# A minibinder interface with a DIP1984 family protein

The target is a DIP1984 family protein from Turicibacter.

Target sequence: MKLAEALLLKSDYQRDIYELKTKIIHCSKIQEGEESLVNPDDLLSKLDEVFNKLELITKRINYTNSQIIINGQTLVDLILTRDAIKMKRKILTTLLDEATIKQDRYSQSEIKFVTIIDVLNIQRQIDDLSKRFRELDTQIQQLNWTHDLM

Starting binder sequence: SEEFYREFGVDDFDFDNLDLDRDRDKFVAFVRRMAKRADSMSQEELLEMVQVQNRILRAFFNSFKKKNGEDDDDGNDEEEFDDFRSQFFA

A model of the two together, with the target as the first chain:
């Protein structure tokens, strides 16, 4: 199967686990005198099966990512770089949002604040990080479609 | 392209009203069709495939935001979409 298919199948297992968790919790207790429509032991057995499948496919995905090499970097390396770009962009976006001067007309505080960061420069960095993210993410997604799960 | 969209059933998606729980099987079918043809795709076709995948996931994300009452936040939508998409594709 393609690496992209394996990633989607992993996501399906994670969703199945969440749904099984919800069902098991709702079926864990009944009112005295009521009948249970679902056997919790059957749901717990199915949950264990889905966990085993998730573990196996996750290990295969991680192995496959470590074996794909592009210009001296693994797919693991490319993913980590993209995720670092995303984290820095998130931090700088939060910085801009917090650096916006707001006056609360109902505030009892006498303390006033002024912006001391270079807002325009930070915005330019965010724009550059966004471009780099999109370019690298497109490359990663193309690799997910062009390589098989090992 | 319009032939690409027809071949892979992209026109079957109601992009204004996608729901992850209802429409997941359509998305799985799209991924399977793409996987069968991926080895024969040109670089241009692969790029278009990635763009369509992201468009479908963005429609799911927008529907998810609307359901949770978060549809009016313009400032962080791209960052939130990237987080949402990472749940499906690393």
């Amino acid at each position: 199967m393609k690496l992209a298919e394996a990633l989607l199948l992993k996501s399906d297992y994670q969703r199945d686990i969440y749904e099984l968790k919800t069902k098991i919790i709702h079926c864990s207790k009944i009112q005295e005198g009521e009948e249970s429509l679902v056997n919790p032991d059957d749901l717990l057995s199915k949950l264990d099966e889905v966990f085993n499948k998730l573990e196996l496919i996750t290990k295969r995905i991680n192995y496959t990512n470590s074996q794909i090499i592009i210009n001296g970097q693994t797919l693991v390396d490319l993913i980590l770089t993209r995720d670092a770009i995303k984290m820095k962009r998130k931090i700088l976006t939060t910085l801009l949002d917090e650096a916006t001067i707001k006056q609360d007309r109902y505030s009892q505080s006498e303390i006033k604040f002024v912006t001391i960061i270079d807002v325009l420069n930070i915005q330019r960095q965010i724009d550059d990080l966004s471009k780099r993210f999109r370019e690298l993410d497109t490359q990663i997604q193309q690799l997910n479609w062009t390589h098989d799960l090992m | 392209s319009e032939e690409f969209y027809r071949e892979f059933g992209v026109d079957d998606f109601d992009f204004d009203n996608l729901d992850l729980d209802r429409d997941r099987d359509k998305f799985v079918a799209f991924v399977r069709r793409m996987a069968k043809r991926a080895d024969s795709m040109s670089q241009e076709e692969l790029l278009e495939m990635v763009q369509v995948q992201n468009r479908i996931l963005r429609a799911f994300f927008n529907s998810f935001k609307k359901k949770n009452g978060e549809d009016d936040d313009d400032g962080n939508d791209e960052e939130e979409f990237d987080d949402f998409r990472s749940q499906f594709f690393a």

All structures here come from models, and every effect on binding is predicted from those structures rather than measured.

## Binder helices 2 and 4

The first mutant changes binder glutamate 79 to aspartate, and predicted binding is unchanged from the starting design, which remains the baseline. In helix 4, Glu79 rests against target Lys90 and hydrogen-bonds to its backbone. The shorter Asp79 forms a salt bridge with target Arg89 instead, apparently an even trade.

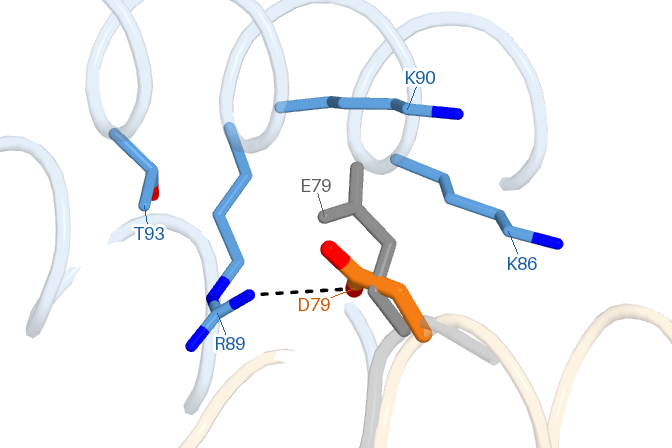
Glutamate 79 to aspartate, with the old side chain in gray, the new one in orange, and target Lys86, Arg89, Lys90 and Thr93 in blue. Throughout, dashed lines are the polar contacts of just the one model drawn; the text follows the consensus of the predictions, so the two can differ.

Mutating arginine 24 to alanine, in helix 2, leaves predicted binding about the same. Arg24 hydrogen-bonds to target Ser11 and pairs with target Asp12, but also lies against the like-charged target Arg15. Alanine makes no lasting contact, and other helix 2 packing loosens, while binder Phe88 takes up Ser11 and Arg15. These new contacts and the relief of repulsion may offset the losses.

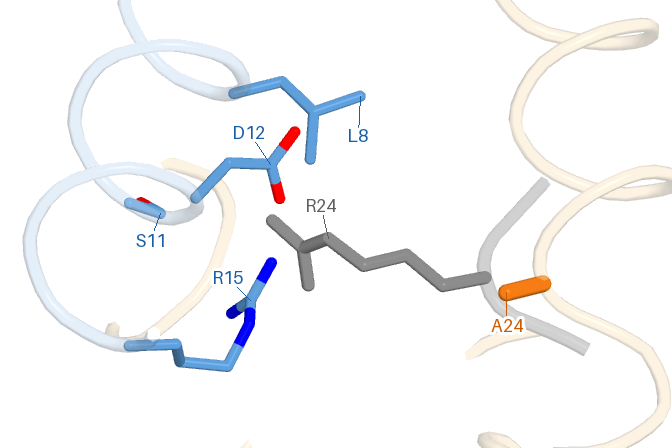
Arginine 24 to alanine, beside target Leu8, Ser11, Asp12 and Arg15.

## Around target Trp145 and Asp137

With methionine 34 changed to tyrosine, the modelled interface deteriorates. Both side chains reach from helix 2 to target Trp145, so the contacts alone do not explain the loss. A rigid ring with a polar hydroxyl may be harder to accommodate than flexible methionine.

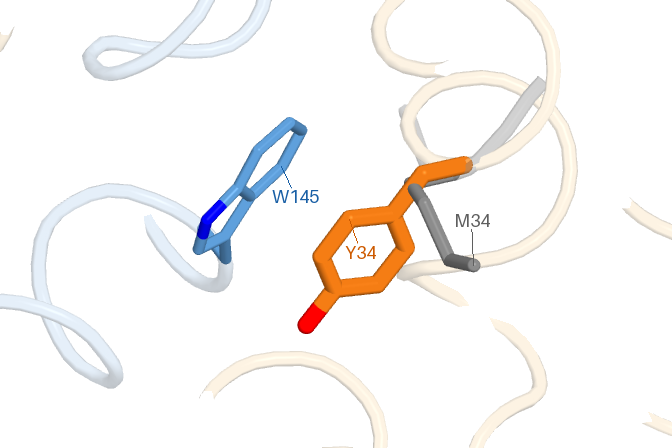
Methionine 34 to tyrosine, next to target Trp145.

Combining methionine 49 to arginine with arginine 85 to phenylalanine is predicted to destabilize the complex greatly. In the baseline, Met49 of helix 3 lies against target Trp145, and Arg85 of helix 4 forms a salt bridge with target Asp137, close to target Arg82. The mutant cannot be placed reliably on the target, so its contacts are unknown. Adding charge at a nonpolar contact or removing the salt bridge could each be costly.

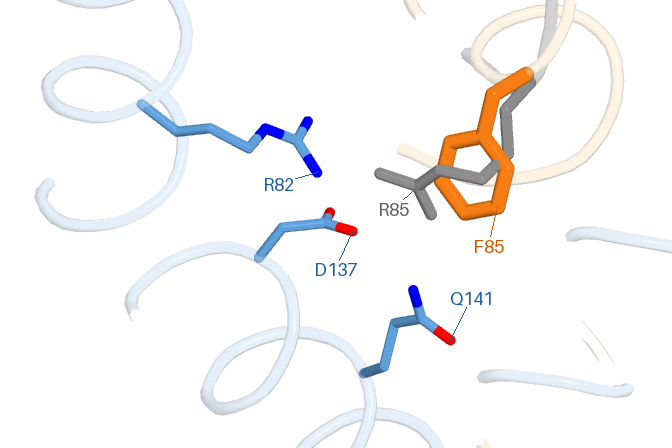
Arginine 85 to phenylalanine, with target Arg82, Asp137 and Gln141.

## The edges of the interface

The next mutant pairs arginine 32 to lysine with glutamate 78 to aspartate, and the modelled interface holds steady. Either residue at position 32, in helix 2, only grazes target Glu5. In helix 4, Glu78 skims target Arg89, whereas Asp78 forms a salt bridge with target Arg134 and binder Glu79 pairs with Arg89. Exposed salt bridges often add little, because water already solvates their charges well.

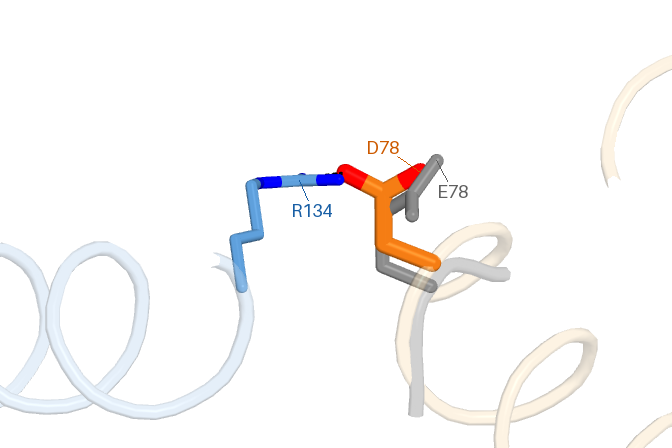
Glutamate 78 to aspartate, near target Arg134.

Changing arginine 32 to phenylalanine and asparagine 76 to histidine also has no clear effect on predicted binding. Phe32 stays at the fringe of target Glu5. Asn76, in helix 4, hardly reaches target Thr93 and Asp97, while His76 leans on the first and hydrogen-bonds to the second. Added contacts do not necessarily make a better design.

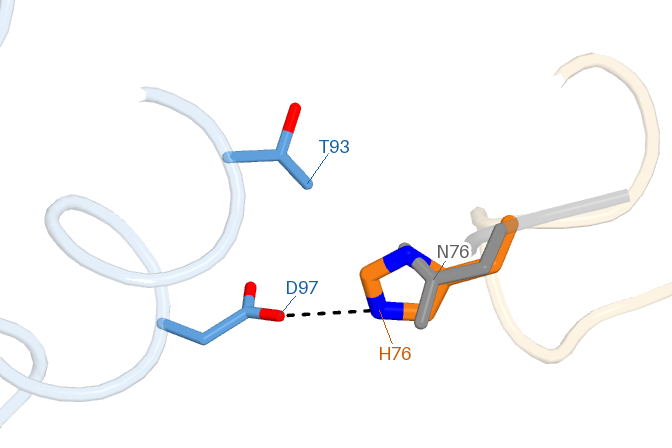
Asparagine 76 to histidine, beside target Thr93 and Asp97.

## The target's N-terminal stretch and basic patch

Mutating alanine 35 to isoleucine reduces predicted binding. Ala35, in helix 2, fits against target Lys2 and Glu5. Isoleucine keeps both and reaches target Trp145, but despite some gains elsewhere, binder Val28 loses target Leu8 and binder Val31 loses Glu5 and Trp145. The branched side chain probably nudges its neighbours out of place.

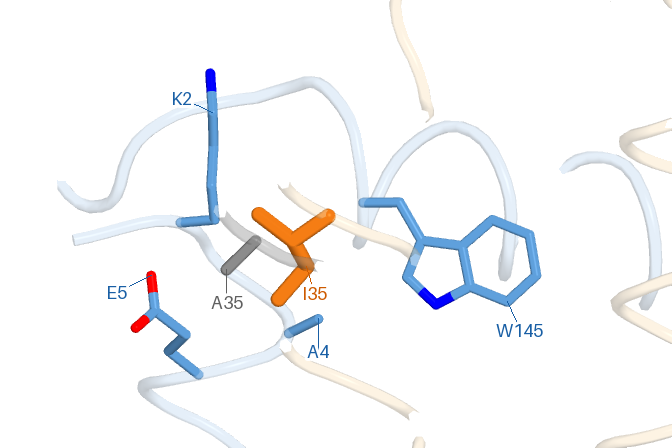
Alanine 35 to isoleucine, among target Lys2, Ala4, Glu5 and Trp145.

Together, valine 28 to leucine and glutamate 79 to leucine are predicted to leave the complex about as stable as before. Binder Leu28 preserves the nonpolar contact with target Leu8. Leu79 gives up the backbone hydrogen bond but lies along target Arg89, Lys90 and Thr93. Arginine and lysine have long hydrocarbon stems, which may explain why this basic patch accepts an uncharged partner.

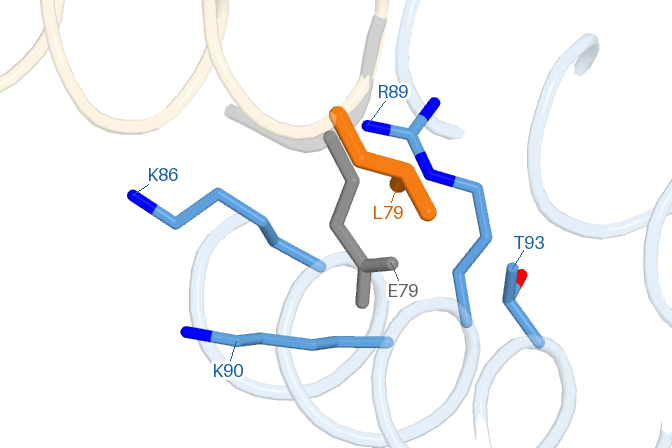
Glutamate 79 to leucine, with target Lys86, Arg89, Lys90 and Thr93.

When phenylalanine 27 is changed to aspartate, the modelled interface deteriorates. The ring, on helix 2, covers target Leu8, whereas aspartate finds no stable partner. Binder Val28 also leaves Leu8, and binder Arg24 loses its hydrogen bond to target Ser11 and its packing against target Arg15. A short, charged group seems a poor match for this hydrophobic spot.

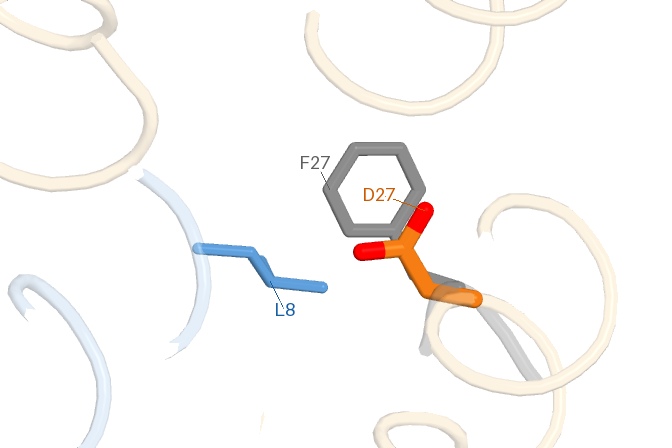
Phenylalanine 27 to aspartate, next to target Leu8.

For arginine 24 to asparagine, predicted binding is unchanged. The salt bridge and the hydrogen bond to target Ser11 go, but the neutral amide hydrogen-bonds to target Asp12 and Arg15 without charge repulsion. Taken with the alanine mutant, this suggests that the arginine contributes little overall.

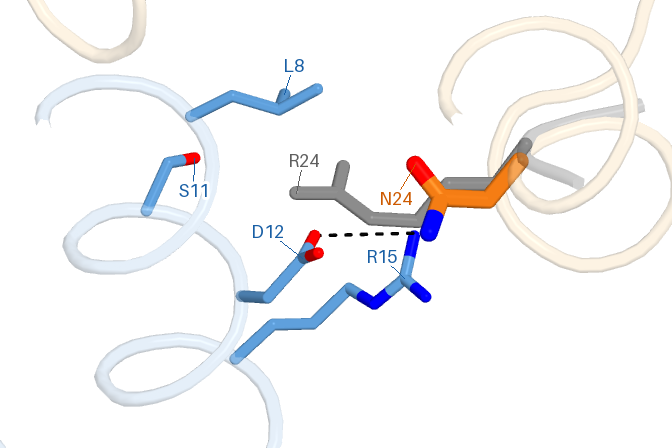
Arginine 24 to asparagine, beside target Leu8, Ser11, Asp12 and Arg15.

Changing aspartate 39 to methionine is predicted to destabilize the complex. Asp39, in helix 2, forms a salt bridge with target Lys2, while methionine settles against target Thr146. Binder Ala38 and Gln53 gain packing with target Trp145, and binder Arg24 loses its hydrogen bond to target Ser11. The charge pair with Lys2 appears to be worth more than the added packing.

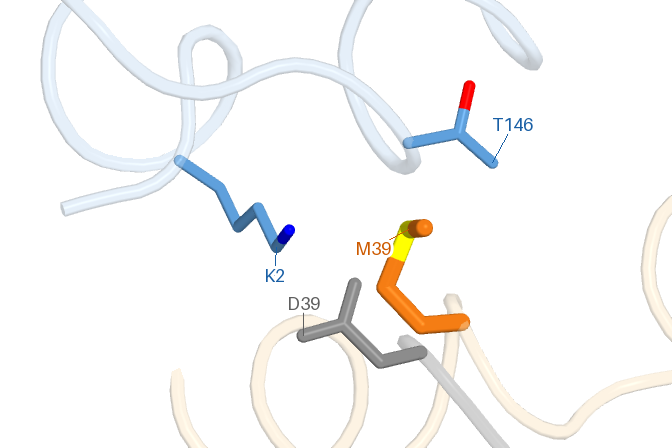
Aspartate 39 to methionine, with target Lys2 and Thr146.

A mutant carrying methionine 34 to phenylalanine and glutamate 79 to aspartate matches the baseline in predicted binding. Phe34 keeps the contact with target Trp145 and Asp79 again pairs with target Arg89, although binder Val28 slips off target Leu8. Since Asp79 alone makes no difference, a ring seems tolerable at position 34, pointing to the hydroxyl as tyrosine's possible drawback.

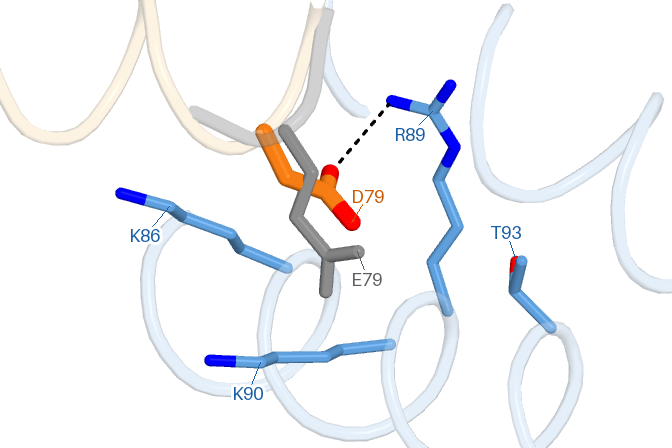
Glutamate 79 to aspartate, near target Lys86, Arg89, Lys90 and Thr93.

With aspartate 21 changed to glutamate, the modelled interface neither improves nor deteriorates. Asp21, in helix 2, scarcely reaches target Arg15. The longer glutamate forms a salt bridge with it but also approaches the negatively charged target Glu19, and binder Gln53 loses its hydrogen bond to target Gln141. These effects may cancel, and the starting design is still the baseline.

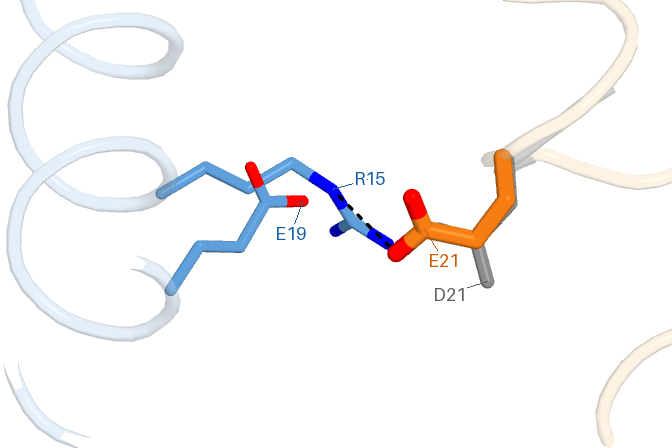
Aspartate 21 to glutamate, with target Arg15 and Glu19.

## Target Trp145 and the binder's C-terminal region

Mutating methionine 49 to leucine greatly improves predicted binding, and this mutant becomes the baseline. Both residues sit against target Trp145, so no new partner accounts for the gain. Leucine may fit the indole ring more snugly, and it has less flexibility to lose on binding. Unlike the arginine tried here, it also keeps the contact nonpolar.

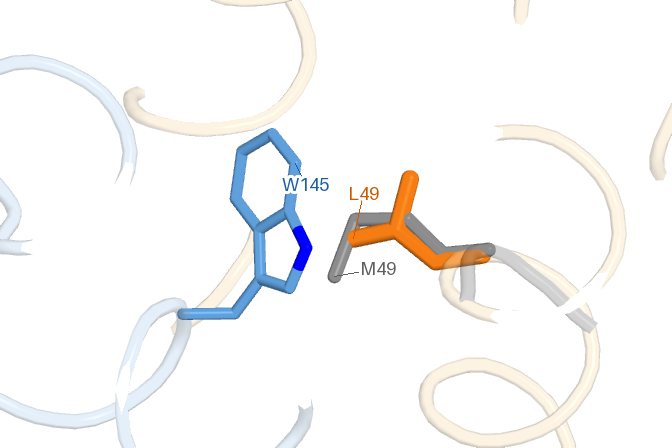
Methionine 49 to leucine, next to target Trp145.

On this Leu49 baseline, methionine 34 to arginine plus alanine 90 to valine sharply reduces predicted binding. Arg34 still touches target Trp145 but brings a charge among nonpolar neighbours. At the binder's C-terminus, Ala90 contacts target Leu7 and hydrogen-bonds through its backbone to target Arg82 and Gln141; Val90 retains only Leu7. The charge, the lost hydrogen bonds or both could be responsible.

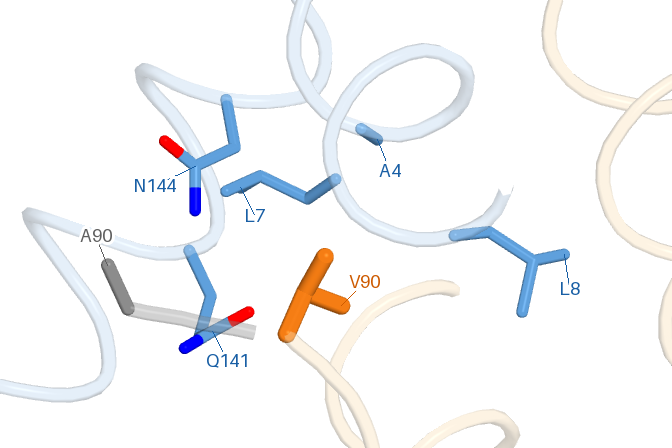
Alanine 90 to valine, with the old binder laid onto the new pose, among target Ala4, Leu7, Leu8, Gln141 and Asn144.

Pairing aspartate 82 to glutamate with alanine 90 to glutamine is predicted to stabilize the complex, and both mutations join Leu49 in the baseline. In helix 4, Asp82 lies against target Lys86 and Phe133; Glu82 keeps Phe133 and forms a salt bridge with target Arg89. Gln90 preserves alanine's contacts, adds packing against target Ile79, and hydrogen-bonds to target Asn65 and Asn144. Its hydrocarbon stem and amide tip seem suited to this partly nonpolar, partly polar site, but neither mutation is tested alone, so the gain belongs to the pair.

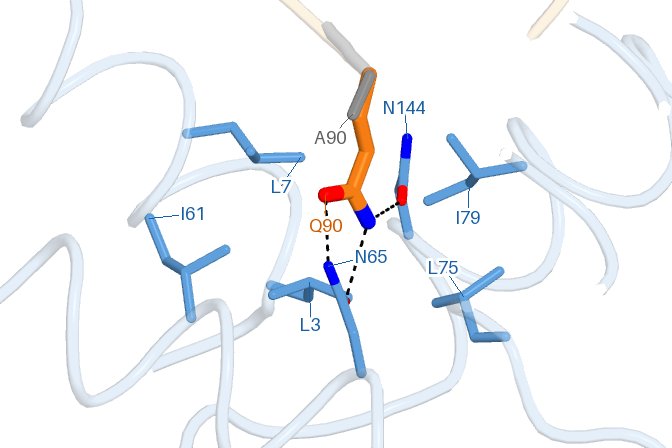
Alanine 90 to glutamine, among target residues including Leu7, Asn65, Ile79 and Asn144.

## Near target Lys86 and Glu5

Changing glutamate 79 to aspartate in this background leaves predicted binding unchanged, so Glu79 stays. Aspartate exchanges the contact with target Lys90 for a salt bridge to target Arg89, plus packing and a backbone hydrogen bond with target Lys86. Binder Glu82 also engages Lys86. The basic patch again seems to offer several equivalent arrangements.

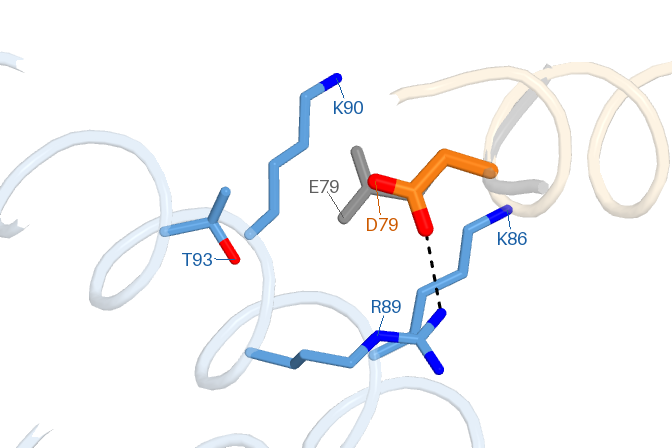
Glutamate 79 to aspartate, beside target Lys86, Arg89, Lys90 and Thr93.

With valine 31 changed to leucine and alanine 35 to asparagine, the modelled interface deteriorates markedly. Leu31 keeps target Leu8 and Trp145 but loses target Glu5. Asn35 adds hydrogen bonds to Glu5 and the backbone of target Lys2, residues that alanine only touches, yet binder Phe27 and Val28 both come away from Leu8. As with Ile35, extra bulk may unseat helix 2, although the effects of the two mutations cannot be separated.

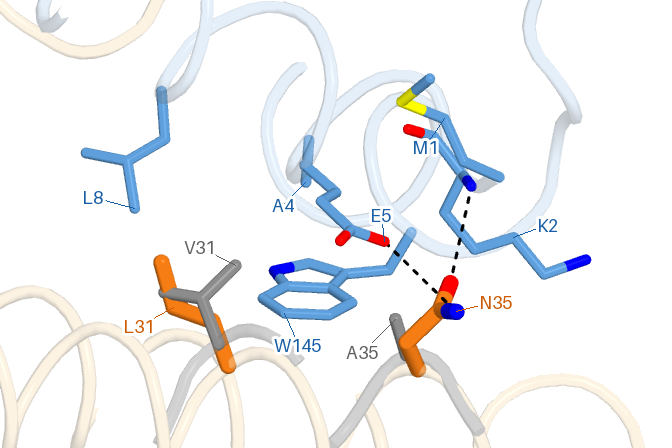
Valine 31 to leucine and alanine 35 to asparagine, with target residues including Lys2, Glu5, Leu8 and Trp145.

## The interface as a whole

The best design in the series carries methionine 49 to leucine, aspartate 82 to glutamate and alanine 90 to glutamine. Its predicted binding is much improved over the start, and its interface is modelled with confidence.

Final binder sequence: SEEFYREFGVDDFDFDNLDLDRDRDKFVAFVRRMAKRADSMSQEELLELVQVQNRILRAFFNSFKKKNGEDDDDGNDEEEFEDFRSQFFQ

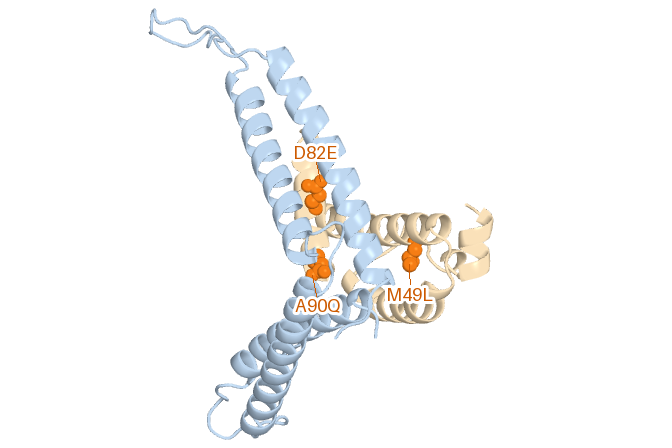
The final complex, with the target in pale blue, the binder in pale orange, and side chains that differ from the start as orange spheres.

The predictions favor a close nonpolar fit around target Trp145 and Leu8. On the binder, that means leucine at position 49, the clearest individual gain, along with methionine or phenylalanine at 34, phenylalanine at 27, and valine or leucine at 28. Compact Val31 and Ala35 appear to let helix 2 lie close to the target.

Among polar contacts, the predictions favor binder Asp39 opposite target Lys2, and the combination of Glu82 near target Arg89 with Gln90 reaching target Asn65 and Asn144. The best design also retains the hydrogen bonds of binder Gln53 and the salt bridges of binder Asp83 and Arg85, though their individual worth is untested. Binder positions 21, 24, 32, 76, 78 and 79 tolerate the substitutions tried, with no predicted gain.

The changes to avoid, according to the models, are aspartate at 27, tyrosine at 34, extra bulk at 35 and loss of the acid at 39. Arginine beside target Trp145 is also suspect, as are binder Leu31, Phe85 and Val90, though each appears only in a double mutant. Against this target, predicted binding seems to depend more on well-fitting side chains at the main contacts than on extra contacts around the edge.